Interviewer: The target is a Holliday junction resolvase, an enzyme that cuts four-way DNA junctions.

Its sequence: MTNFTEITLAMDLSLSSPGFAVLAVCIDNGERKPIILEKSHVKTNPKHSHGARIADIADEIARLMTIYLPQHLVREKGFSRFPAVTQTLFKIVGISDYMAYIHADATVAEISPTSVKKTVAGSGKASKQDVQDAVIRILQIEQADYFANDDESDAAACGIAYLLGKGLIAS

The starting minibinder: SGPPLSEEGKSRVIDALIDLLLIAKSGRVPSEEVRRVLRELERLVERFPNENNRLVALFFIQQINMALAAR

What is the site like?

Designer: It is largely hydrophobic, including target strand residues F4 and L37 and helix residues I67 and Y68. Binder helices 1 and 3 face it. Every structure and outcome here is predicted, with no measurements behind it.

Interviewer: Would an E7L/I18V variant lose grip on the target?

Designer: No, its predicted grip stays about the same. In helix 1, V18 still rests against target I67, while L7 only grazes target Q143. The start remains our working design.

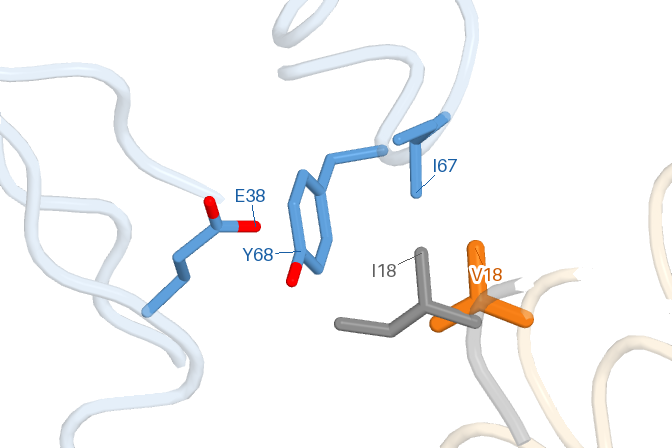
I18V near target I67 and Y68, with the old side chain gray, the new one orange and target residues blue. These views use one predicted model apiece and draw its polar contacts as dashes; the text follows the consensus of the predictions, so the two can differ.

Interviewer: Would N52Q/Q62F disrupt binding?

Designer: Yes, predicted binding suffers. In helix 3, position 52 stays loosely engaged, while F62 lies against target N3 and F4 but cannot make glutamine's hydrogen bond to the target T2 backbone. That loss may matter, though neither mutation is isolated.

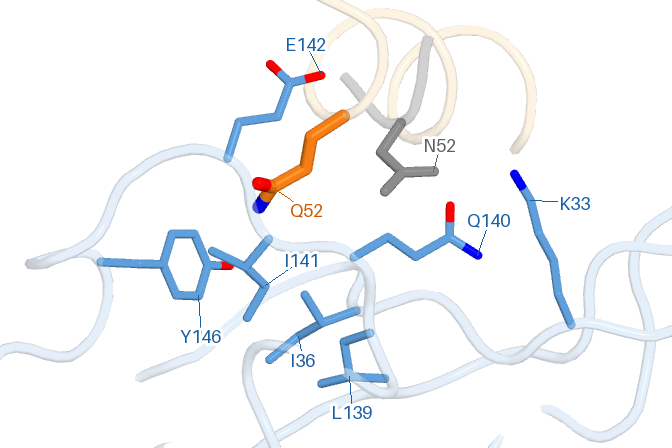
N52Q near target I36, E142 and Y146.

Interviewer: Does L58E retain less affinity than the working design?

Designer: No, its computed affinity is about the same, so it isn't kept. The glutamate still touches target F4 and hydrogen-bonds to target T2, suggesting this position tolerates polarity.

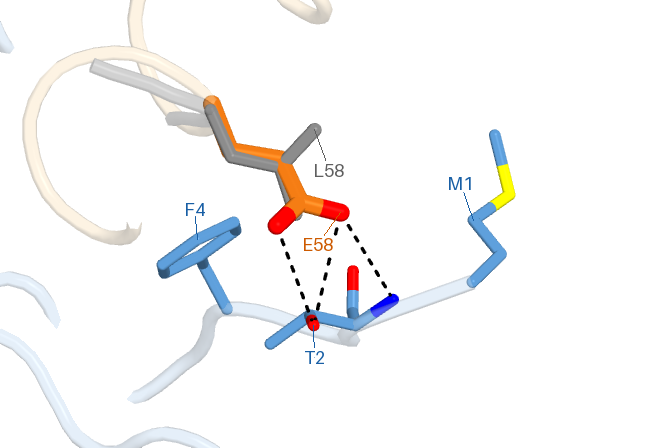
L58E beside target T2 and F4.

Interviewer: Does N52L/L55F do anything to binding at all?

Designer: Not really, it's predicted to be neutral. L52 settles against target I36 and Y146, and F55 reaches target T2. But binder Q62 loses its backbone hydrogen bond, and binder E51 nears the like-charged target E142. Gains and losses may cancel, and the working design stands.

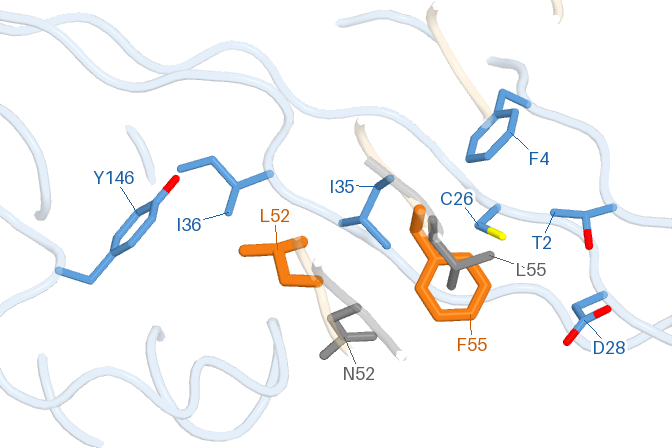
N52L/L55F with target T2, C26, I36 and Y146.

Interviewer: Rate K25H/R54K as a modification.

Designer: Beneficial, by prediction, and it becomes the working design. The contacts don't readily explain why. In helix 1, H25 gives up lysine's hydrogen bonds to the target T66 and I67 backbone and merely brushes target L69. Binder position 54 has no stable contact before or after. Binder F60 does gain contact with target I67, but neither mutation can take the credit alone.

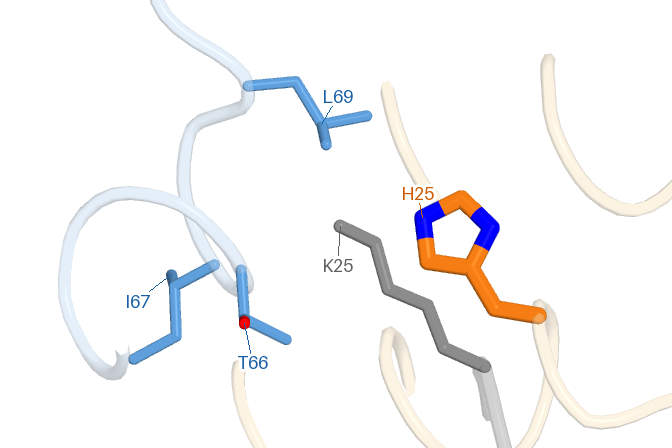
K25H beside target T66, I67 and L69.

Interviewer: True or false: F60I changes binding very little.

Designer: False; modelled binding deteriorates sharply. The F60 ring in helix 3 lies against target I67 and Y68, whereas isoleucine makes no lasting contact. It is hydrophobic too, but apparently lacks the reach.

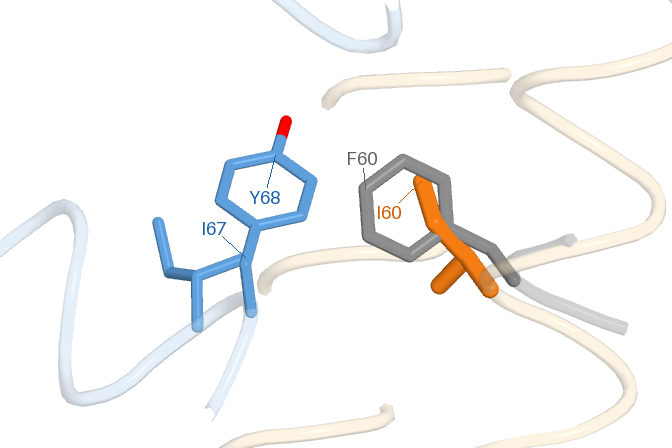
F60I beside target I67 and Y68.

Interviewer: If F59Q were made, would it lose grip?

Designer: Yes, its predicted grip would loosen greatly. Binder F59 nestles among target F4, I7, L37 and Y68. With glutamine, the binding arrangement is too uncertain to describe, but a polar amide probably suits that greasy pocket poorly.

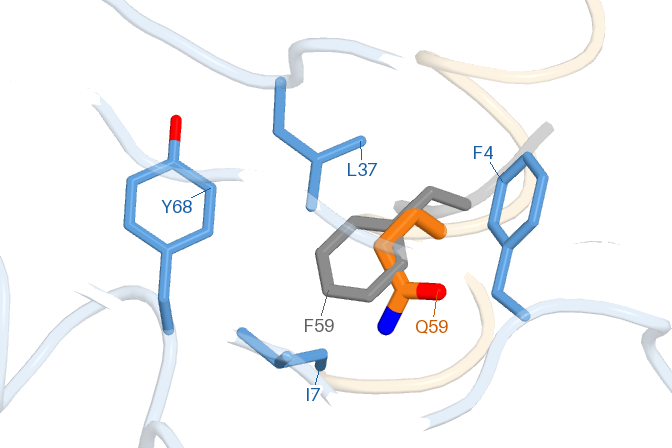
F59Q with target F4, I7, L37 and Y68.

Interviewer: Would F59Y/F60G disrupt binding?

Designer: Yes, severely, in the prediction. Y59 keeps most of the pocket contacts but loses target I7, and G60 has no side chain to offer target I67 and Y68. Glycine also tends to destabilize helices. Given F60I, the missing ring is a plausible cause, though tyrosine may contribute.

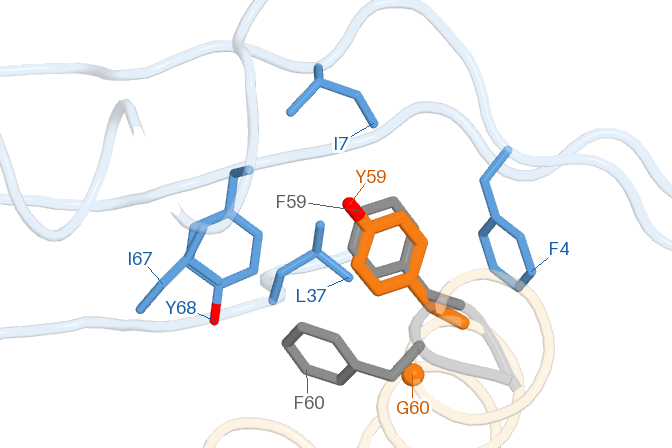
F59Y/F60G with target F4, I7, L37, I67 and Y68.

Interviewer: Does L55F alone retain less affinity than the working design?

Designer: Yes, it is expected to retain less. Binder L55 now touches target I35, and phenylalanine adds target F4, C26 and K33, while binder Q62 loses contact with target F4. The ring may compete with that glutamine. The earlier, neutral variant containing F55 also disturbed binder Q62, so the net cost may depend on the surrounding sequence.

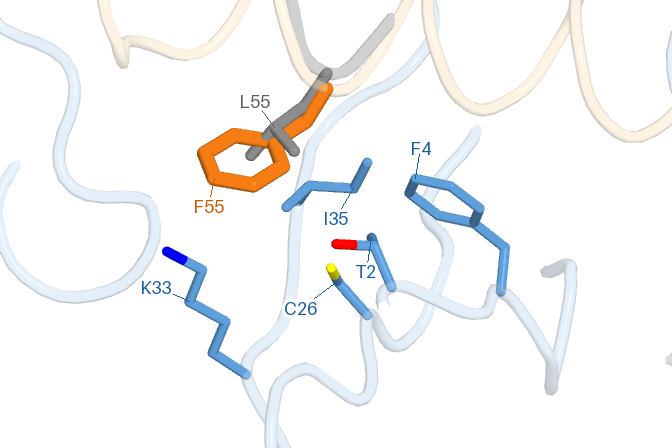
L55F among target F4, C26, K33 and I35.

Interviewer: Does L55V/F60H do anything to binding?

Designer: Yes, it weakens predicted binding. V55 keeps target I35 and adds target F4, while H60 holds target Y68 but loses target I67. A smaller, more polar ring probably covers this patch less well, though the two effects can't be separated.

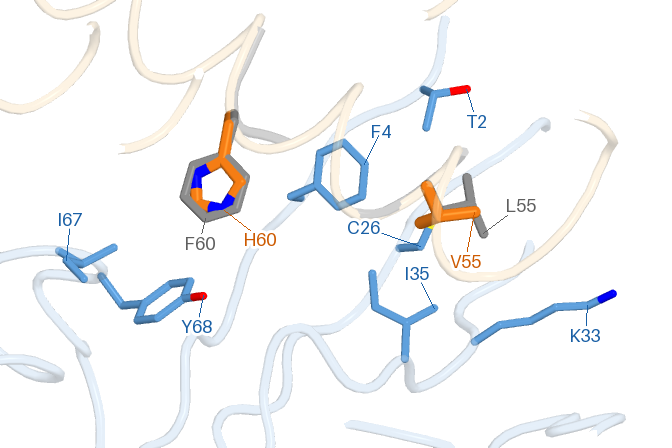
L55V/F60H with target F4, I35, I67 and Y68.

Interviewer: How would you rate F60Y?

Designer: Harmful, most likely, going by the prediction. Tyrosine stays against target Y68 and hydrogen-bonds to it and to the target L37 backbone, yet loses target I67. Those bonds may not repay the lost packing and the cost of stripping water from a hydroxyl.

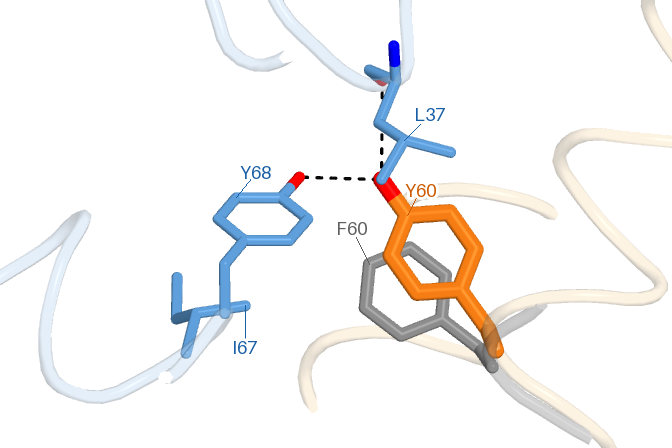
F60Y beside target L37, I67 and Y68.

Interviewer: True or false: L21F/F59W changes binding very little.

Designer: False; computed binding deteriorates. In helix 1, F21 leans on target I67, which leucine only skimmed. W59 keeps the pocket contacts and adds target T2. However, the binder shifts, and its I18, L55 and L58 come away from target I67, I35 and F4, respectively.

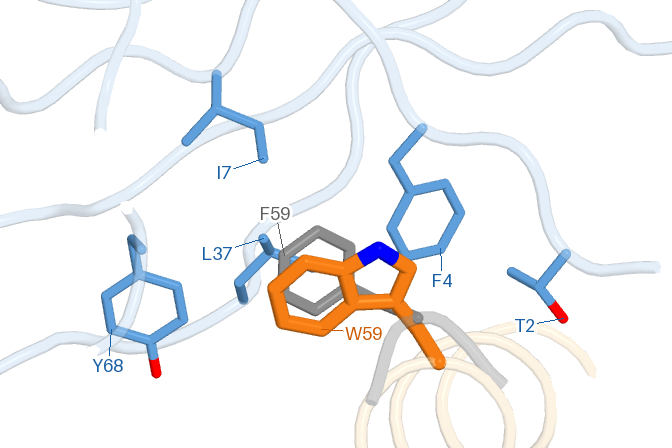
F59W, from the L21F/F59W variant, with target T2, F4, I7, L37 and Y68.

Interviewer: Would F59W by itself lose grip?

Designer: Yes, its modelled grip loosens. Tryptophan reaches target T2 but loses target I7, the binder shifts again, and the same supporting contacts disappear. So this mutation suffices to move the binder, probably because the double ring is too bulky for the pocket.

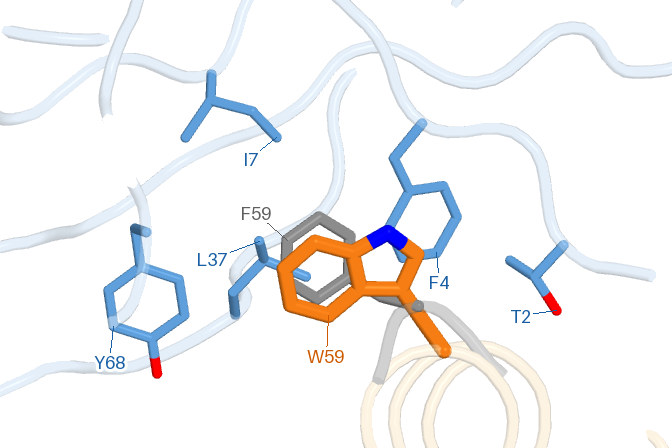
F59W with target T2, F4, I7, L37 and Y68.

Interviewer: Would V56N disrupt binding?

Designer: Yes, predicted binding falls steeply. Like valine, asparagine sits against target L37, and it adds a hydrogen bond to that residue's backbone. The contacts alone don't explain the drop. Burying an amide may cost more than the bond returns, and asparagine may also unsettle helix 3.

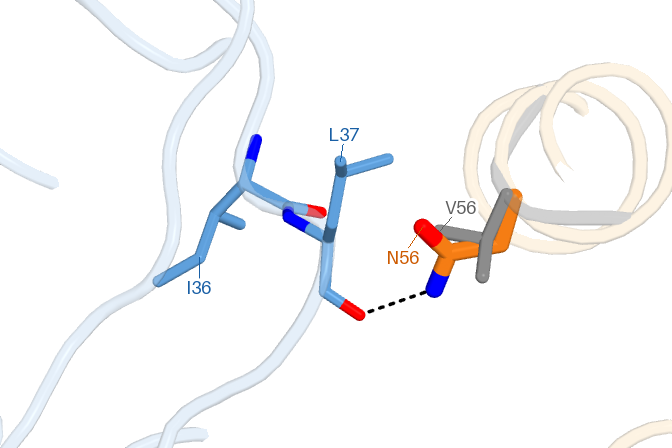
V56N beside target I36 and L37.

Interviewer: Does H25R retain less affinity than the working design?

Designer: No, it is predicted to hold more, and it is carried forward. Where histidine just brushed target L69, arginine lies against it and hydrogen-bonds to the target T66 and I67 backbone. A long, positive side chain suits the exposed carbonyls at a helix end. The original lysine made such bonds too, so the added packing may be part of the benefit.

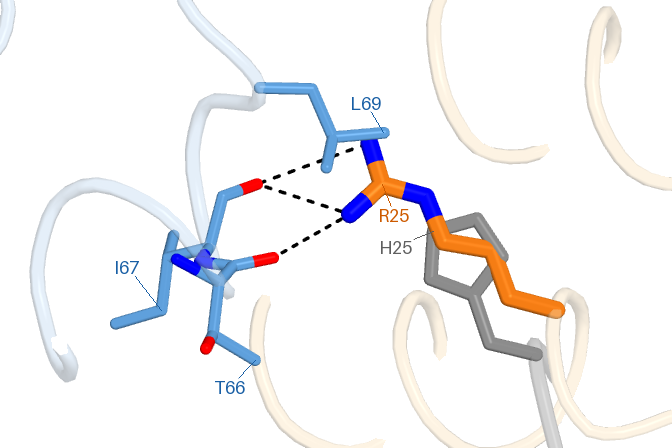
H25R beside target T66, I67 and L69.

Interviewer: Does V56W/L58F do anything to binding?

Designer: Yes, it weakens it in the prediction. W56 keeps contact with target L37 and hydrogen-bonds to its backbone and to target Y68, while F58 touches target F4 as leucine did. Binder N52, however, loses its hydrogen bond to the target I36 backbone. Crowding is plausible, but either mutation could be responsible.

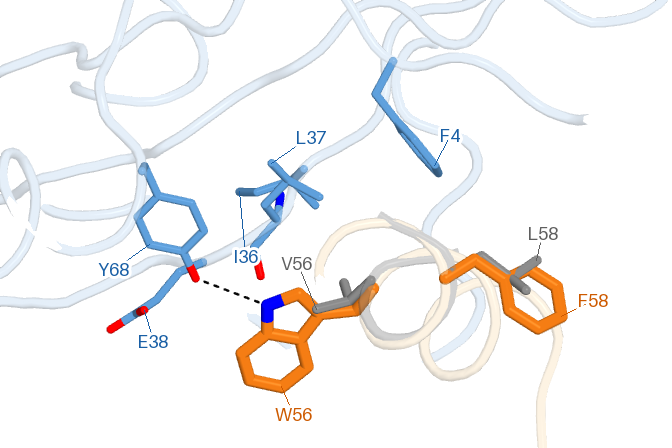
V56W/L58F with target F4, I36, L37 and Y68.

Interviewer: Which design comes out best overall?

Designer: The one carrying K25R/R54K relative to the start, reached through K25H/R54K and then H25R. Its predicted binding is far better than the start's, and its interface is modelled with confidence.

Its sequence: SGPPLSEEGKSRVIDALIDLLLIARSGRVPSEEVRRVLRELERLVERFPNENNKLVALFFIQQINMALAAR

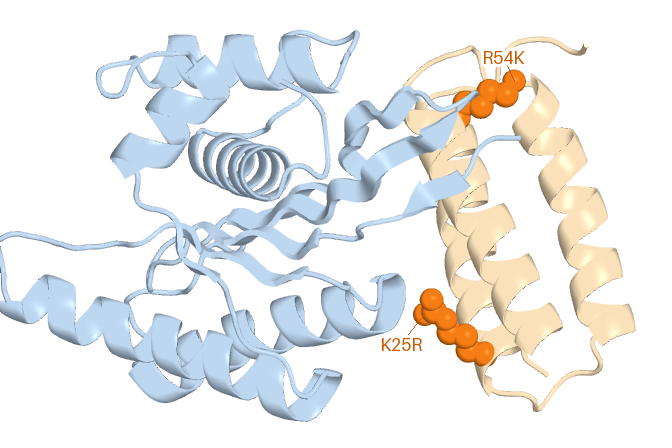
The whole final complex, with the target pale blue, the binder pale orange and the K25R/R54K side chains as orange spheres.

Interviewer: So what does this target want from a binder?

Designer: The predictions favor a closely fitted hydrophobic face on helix 3. That means phenylalanine at 59 among target F4, I7, L37 and Y68, phenylalanine at 60 across target I67 and Y68, and a small nonpolar residue, valine, at 56 against target L37.

Around that core, they favor arginine at binder position 25, reaching the backbone at the end of the target helix. Binder N52 and Q62 supply further hydrogen bonds to the target backbone, although their individual worth is untested. Leucine is preferred to phenylalanine at 55, while binder positions 7, 18 and 58 appear more forgiving.

They disfavor polar replacements at 56, 59 or 60, removing the ring at 60, and enlarging 59 to tryptophan. In this core, an extra hydrogen bond does not appear to make up for a poorer hydrophobic fit.